# Fitting a minibinder to a RES domain-containing protein

How can a small protein cover greasy side chains while also satisfying the charges and backbone groups beside them? Burying nonpolar surface is generally favorable, but a polar group stripped of water needs a new partner. This site on a RES domain-containing protein from Streptomyces poses that problem to a 93-residue helical minibinder. All structures here are predicted, and the binding outcomes are computed from them, not measured.

Target sequence: MPNYRPPEQPRGTPGKATLPRGTTLYRVHSGHRDAAAFNPRPSHCLYGGGRFDGTSCDPYPYLYAGTGTAAAVCETLLRSLPFDPDGGPRLLPRVSVEHRRLSTLRLAADTDVVSLTTARDLAAVHQDSWLVHTEASEYAYTRDWAHWIRGHTGPWARGFVWASKREPGDRAVVLFGDRCPPGSVEVVEDGVVDFGTEDGLEWLNSLLEPYFVRIAP

Starting binder: SNYFAGLSLDKMPNFMYNLLINFLADDDVADDEGLLAKFIKALFKYAKAAGIDLDSFKKASLKKMKKYFEKQGADEKDFKKFEKKVKKVAKKV

Predicted starting complex, target first:
């Protein structure tokens, strides 16, 4: 049974990693929002939302990205999507992707984050792989841990970095909008794939094919 | 071609549940009632294309989602809002 609740007192020294200026990140996001915009909307404290979101109980703007296109796509689109035990493809409705795009971002400054990449990193925050690998049904608990870690690593921790659950050759990143200076995340022009277009959907289906995922009509 | 060949009533509530959990974790979608309604409509269309009885699909899916809302600690009114939207969308399919 995982430890669903953080301890009251800090235990250990959280690992620090620096994402260097010039680091390229990839983000799947709504086409209605600027790619470098942090999401200002708090998630519900108890249900819905993402693994490390700011919530109405502990609000902060947030931005998720991956260090590779596959990680960005898989982390956003393949959460809680189990394989068909009969071997069929996993289906995503077109309506769930057509408003989105993949964009390319670049860090304009060295960005210090809490490292949650290795077992040693996780132990330093009194956790194990459950924190970064559990499914969406437990995100109320992972957010409690995120808020606890965030609470004793400010102001230096501008986010977290961890091994992508859905594509472990890459990393996933969350950045905190209240800790990242304006302009620290830049949009790279010409790095956009719009999933609302025929070409963008074909690109997405091609990327997802090795994962046995298909966008349904 | 029929992308939903091999889906059955036993599998569709889990299929719907998993897609809804993934969809609700999307930071852009949780508060957009239009996107949620379109997504629910797509799920009913998938069930219809698979030949699944839509009333049985609706009942099984709402039972699964009620357990999800309870597990998350949501109050009954949050589930009732969701239930009402599902029933409204189901009538249009």
């Amino acid at each position: 049974m995982p430890n669903y609740r953080p301890p009251e007192q800090p235990r250990g020294t959280p690992g620090k990693a620096t994402l260097p200026r010039g680091t390229t990140l990839y983000r799947v996001h709504s086409g209605h929002r600027d790619a470098a915009a942090f999401n200002p909307r708090p998630s519900h404290c108890l249900y819905g939302g993402g693994r490390f979101d700011g919530t109405s109980c502990d609000p902060y703007p947030y931005l998720y990205a991956g260090t590779g296109t596959a990680a960005a796509v898989c982390e956003t689109l393949l959460r809680s999507l189990p394989f068909d035990p009969d071997g069929g493809p996993r289906l995503l409705p077109r309506v769930s992707v057509e408003h989105r795009r993949l964009s390319t971002l670049r860090l304009a400054a060295d960005t210090d984050v809490v490292s949650l990449t290795t077992a040693r990193d996780l132990a330093a925050v009194h956790q194990d792989s459950w924190l970064v690998h559990t499914e969406a049904s437990e995100y109320a608990y992972t957010r409690d841990w995120a808020h606890w870690i965030r609470g004793h690593t400010g102001p230096w921790a501008r986010g977290f970095v961890w091994a992508s659950k859905r594509e472990p050759g890459d990393r996933a990143v969350v950045l905190f909008g209240d800790r990242c200076p304006p302009g620290s995340v830049e949009v790279v022009e010409d790095g956009v794939v719009d999933f609302g277009t025929e070409d963008g959907l074909e690109w997405l289906n091609s990327l997802l094919e090795p994962y046995f995922v298909r966008i349904a009509p | 071609s029929n992308y939903f060949a091999g889906l059955s009533l036993d599998k569709m509530p889990n299929f719907m549940y998993n897609l809804l959990i993934n969809f609700l974790a999307d930071d852009d979608v949780a508060d957009d009632e239009g996107l949620l309604a379109k997504f629910i409509k797509a799920l009913f269309k998938y069930a219809k294309a698979a030949g699944i009885d839509l009333d049985s699909f609706k009942k099984a899916s709402l039972k699964k989602m009620k357990k999800y809302f309870e597990k998350q600690g949501a109050d009954e009114k949050d589930f009732k809002k969701f239930e009402k939207k599902v029933k409204k969308v189901a009538k249009k399919v």

Each design makes one or more swaps in the template, the best binder so far. Target residues are always labeled as such, and all others belong to the binder.

## 1. N18M

Versus the template, the N18M variant is predicted to be the weaker binder. Asn18, in helix 1, rests against target Pro82. Methionine replaces its short amide with a longer nonpolar chain, but the complex cannot be placed reliably, so the cause is unclear.

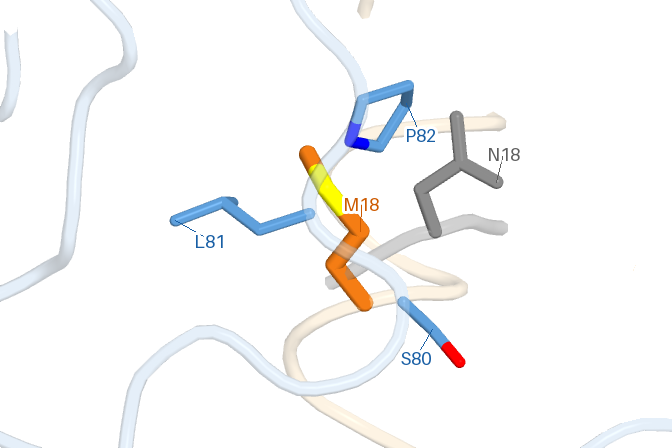
N18M beside target Ser80, Leu81 and Pro82, with the old side chain gray, the new one orange and target residues blue. Dashes in these pictures mark polar contacts in a single prediction; the text goes by what most predictions agree on, which may be fewer bonds.

## 2. D27G+D31G

Modelling D27G+D31G gives greatly improved binding, and this becomes the template. In the loop after helix 1, Asp27 hydrogen-bonds to target Asn39, and Asp31 forms a salt bridge with target Arg41. Gly27 bonds to the same asparagine through its backbone, while Gly31 only grazes the arginine. Glycine's flexibility may let the loop settle, or removing charges may ease repulsion in this acidic stretch. Neither swap can be credited alone.

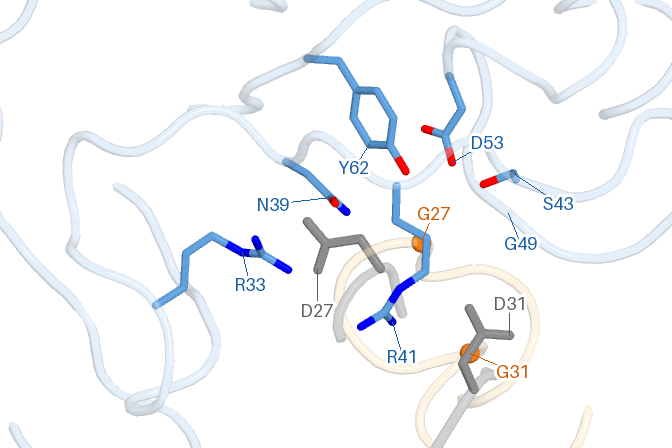
D27G+D31G among target residues including Arg33, Asn39 and Arg41.

## 3. L19Q+F39L

With L19Q+F39L in place, predicted binding rises, and both swaps are kept. Leu19, in helix 1, lies against target Leu81, Leu92 and Pro93. Gln19 retains the proline contact and hydrogen-bonds to the backbone of target Leu91. In helix 2, Leu39 preserves Phe39's contacts with target Pro93 and Val95 but loses target Ser96. Satisfying a backbone group within a greasy patch may help, though the swaps are not tested separately.

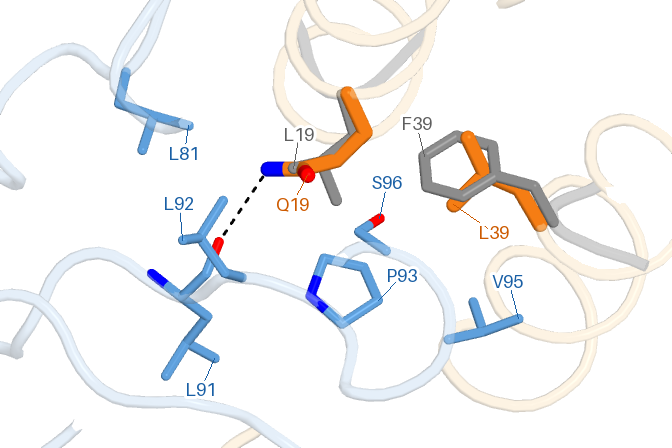
L19Q+F39L near target Leu91, Pro93, Val95 and Ser96.

## 4. N22D+D26P

N22D+D26P is computed to bind far more weakly than the template. Asn22, in helix 1, hydrogen-bonds to target Arg79 and the backbone of target Leu77, while loop residue Asp26 pairs with target Arg79 and Arg100. Asp22 gains a salt bridge to target Arg79 and a hydrogen bond to target Ser80, but Pro26 finds no lasting partner and the binder shifts. The new bonds apparently cannot replace the old network.

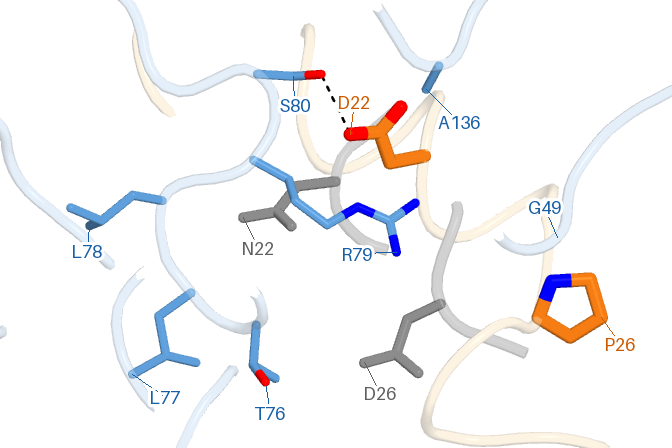
N22D+D26P near target Leu77, Arg79 and Ser80.

## 5. D28E

The D28E variant is expected to bind about as well as the template, which keeps Asp28. Either acid at this loop position hydrogen-bonds to the backbone of target Ser30 and forms a salt bridge with target Arg33. The longer glutamate adds packing against these residues and target His29, without evident benefit.

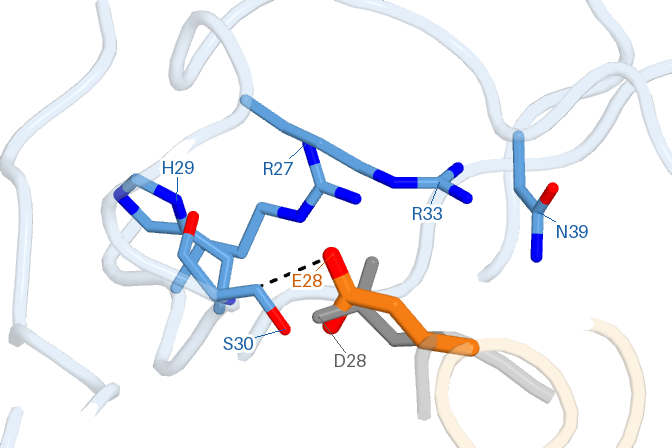
D28E beside target His29, Ser30 and Arg33.

## 6. Y3D+L43F

The prediction for Y3D+L43F is impaired binding. Tyr3, in the N-terminal loop, covers target Leu91 and Pro217, whereas Asp3 pairs with target Arg214 and touches target Ala216. In helix 2, Phe43 meets target Pro93, which Leu43 hardly reaches, but Leu39 loses its packing. The lost nonpolar contacts may outweigh the gains.

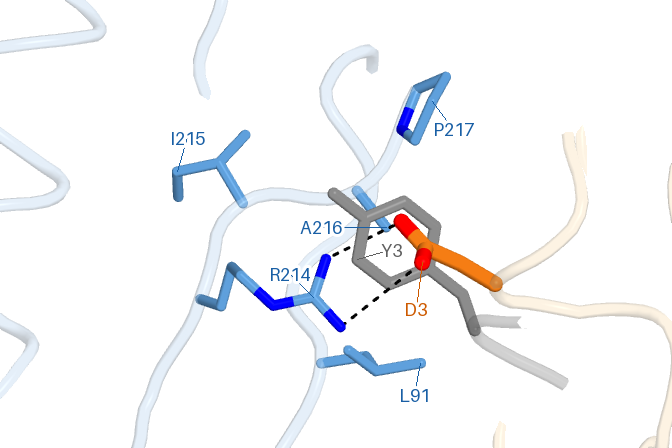
Y3D near target Leu91, Arg214, Ala216 and Pro217.

## 7. N18Q+D26V

With N18Q+D26V, modelled binding falls sharply. Gln18 keeps Asn18's contacts with target Ser80 and Pro82, reaches target Leu81 and bonds to the serine's backbone. Val26 touches target Arg100 but cannot make Asp26's salt bridges. As in design 4, losing that charge is a plausible cause, although again another swap accompanies it.

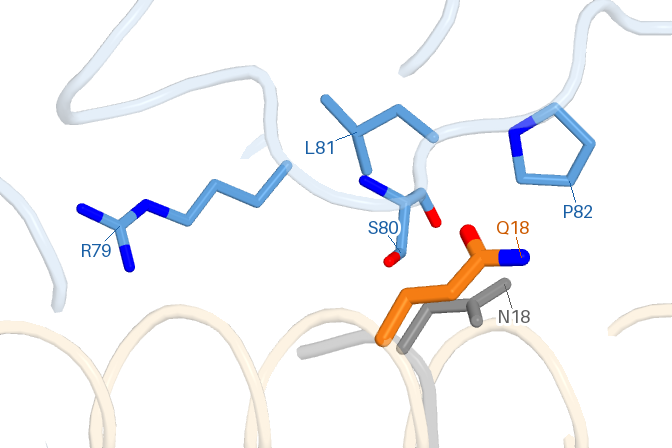
N18Q beside target Arg79, Ser80, Leu81 and Pro82.

## 8. V29Y

Against the template, V29Y comes out weaker in the prediction. Loop residue Val29 leans on target Arg100, and tyrosine adds a hydrogen bond to it and contact with target Ser30. However, the binder shifts, and Asn18, Gln19 and Ile21 lose contacts. Making room for the ring seems to disturb helix 1.

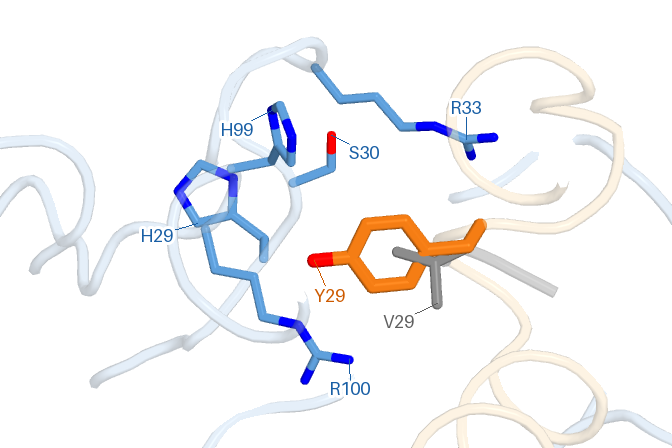
V29Y near target Ser30, His99 and Arg100.

## 9. N22E+A42R

The N22E+A42R variant is predicted to be a much weaker binder than the template. Glutamate replaces the Asn22 amide that sits by target Leu77 and Arg79. In helix 2, bulky arginine replaces Ala42, which just brushes target Val95. No dependable arrangement of the complex emerges, so contacts cannot assign the blame.

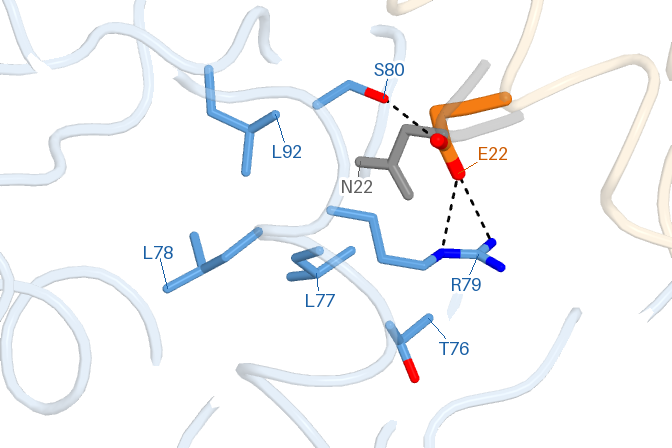
N22E near target Leu77, Arg79 and Ser80.

## 10. F4R+Q19Y

Modelling F4R+Q19Y gives severely impaired binding. In the template, loop residue Phe4 lies against target Leu91, and Gln19 bonds to that leucine's backbone. A charge at position 4 or a large ring at position 19 could spoil this fit, but the variant's placement is too uncertain to tell.

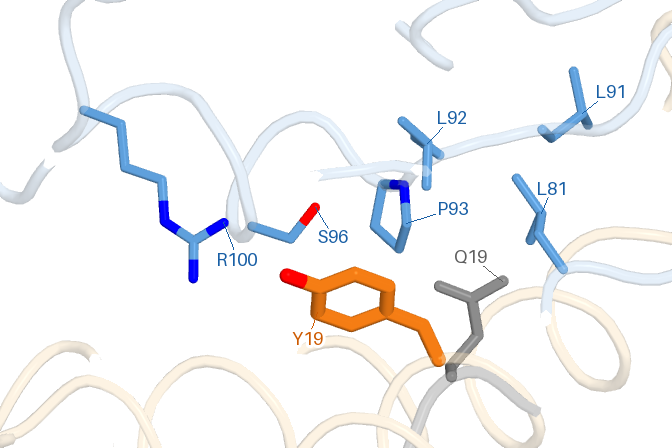
Q19Y near target Leu81, Leu91, Leu92 and Pro93.

## 11. L7W

With L7W in place, computed binding rises, and the swap joins the template. Leu7, in the N-terminal loop, has no consistent contact with the target. Trp7 reaches target Leu91, and Phe4 gains contact with target Ala216. The broad indole probably extends the aromatic cover that Tyr3, Phe4 and Phe15 give this leucine.

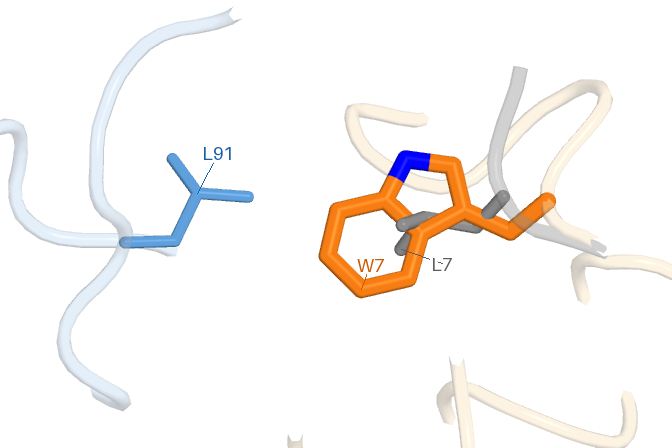
L7W beside target Leu91.

## 12. Y3M+D28T

Y3M+D28T is predicted to bind far more weakly than the template. It removes both the Tyr3 ring, which covers target Leu91, Ala216 and Pro217, and the Asp28 charge, which pairs with target Arg33. Either loss could matter, and the variant has no trustworthy binding geometry to distinguish them.

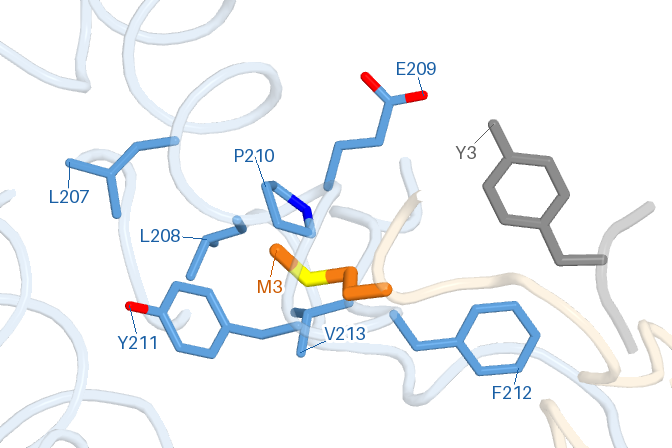
Y3M, with the variant laid onto the earlier design's pose and target Leu207 through Val213 drawn.

## 13. N18Y+A74S

Versus the template, N18Y+A74S is expected to be the weaker binder. Tyr18 touches target Ser80 and Pro82, as Asn18 does. In the loop after helix 3, Ala74 sits against target Tyr47, which the more polar Ser74 scarcely meets. Trp7 also loses target Leu91, and Asn22 loses a hydrogen bond to target Arg79, so the cost may be distributed.

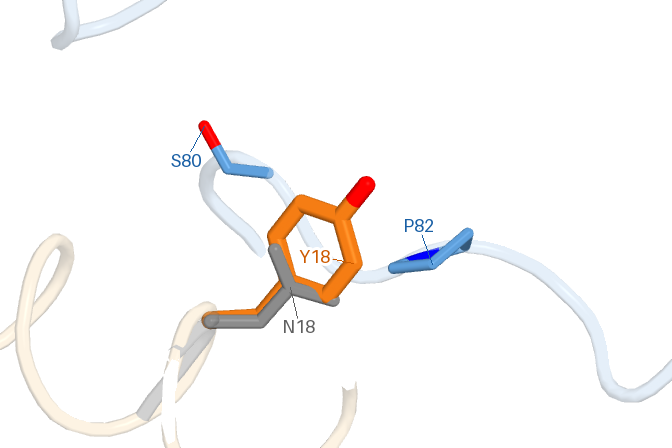
N18Y beside target Ser80 and Pro82.

## 14. Y3D

The computed result for Y3D alone is greatly impaired binding. Tyr3's packing against target Leu91, Ala216 and Pro217 disappears, and this time Asp3 finds no stable partner. This isolates position 3 and, in agreement with designs 6 and 12, suggests that the nonpolar patch prefers a broad ring.

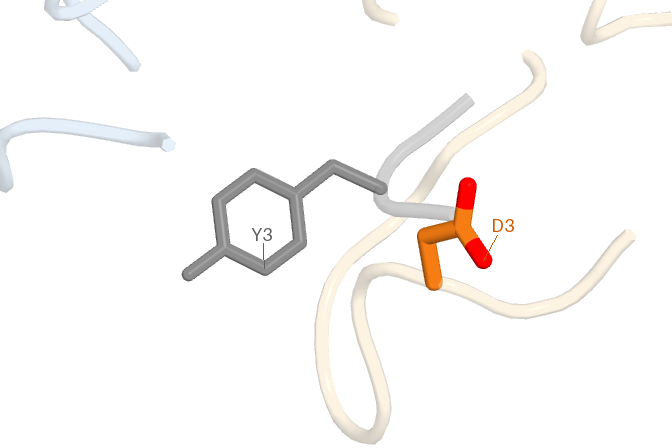
Y3D, with the old binder laid onto the new pose and no target residue close enough to draw.

## 15. K38I

With K38I in place, predicted binding falls steeply. Lys38, in helix 2, only skims target Val95, and isoleucine packs against it. Elsewhere, Val29 leaves target Arg100, while Asn22 and Tyr68 lose hydrogen bonds to target Arg79 and Gly48, respectively. The local contact does not explain the drop, though these distant losses may contribute.

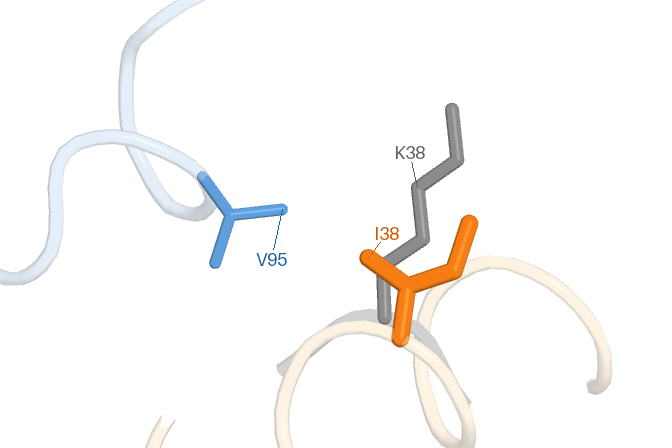
K38I beside target Val95.

## 16. F15M+D78V

Against the template, F15M+D78V is modelled as weaker. Phe15, in helix 1, spans target Leu91 and Pro93, while Met15 reaches only the leucine. In helix 4, Val78 touches target Tyr47, as Asp78 does. The lost ring is a reasonable suspect, but the lost charge could also matter.

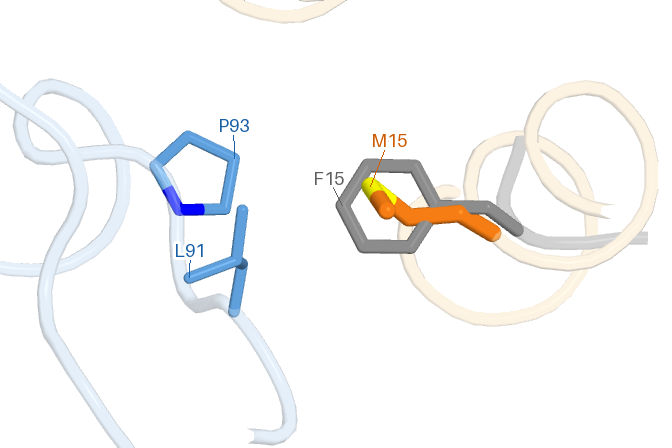
F15M beside target Leu91 and Pro93.

## What this target wants

The best binder overall is design 11, which carries D27G+D31G, L19Q+F39L and L7W. It is predicted to bind far better than the start, with a confidently modelled interface.

Final binder: SNYFAGWSLDKMPNFMYNQLINFLADGDVAGDEGLLAKLIKALFKYAKAAGIDLDSFKKASLKKMKKYFEKQGADEKDFKKFEKKVKKVAKKV

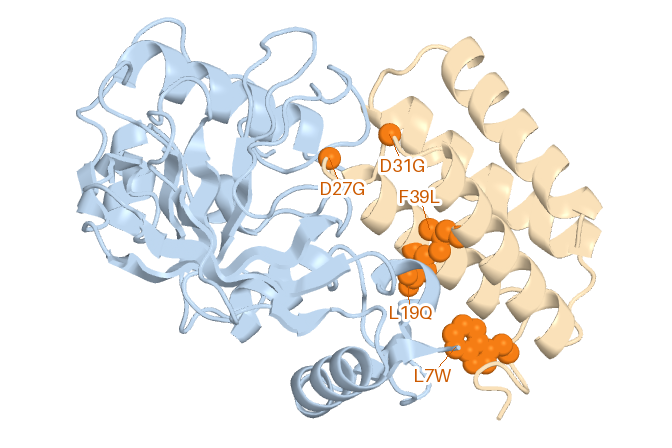
The final complex, with the target pale blue, the binder pale orange and side chains that differ from the start as orange spheres.

The predictions favor aromatic side chains at binder positions 3, 4, 7 and 15 around target Leu91, with the clearest evidence for Tyr3 and Trp7. Nearby, they favor the pairing of Gln19, an amide that reaches the target backbone, with nonpolar Leu39 against target Pro93 and Val95.

On the polar side, the favored binder keeps Asn22 by target Arg79, Asp26 by target Arg100 and an acid at position 28 by target Arg33, with glycines at 27 and 31. It also keeps compact Asn18, and Ala74 against target Tyr47. Much of this evidence comes from paired swaps, so individual roles remain inferences.

The predictions argue against aspartate at position 3, longer side chains at 18, tyrosine at 29 and isoleucine at 38. They also caution against judging a swap by its own contacts, since a local gain can come with losses across the interface.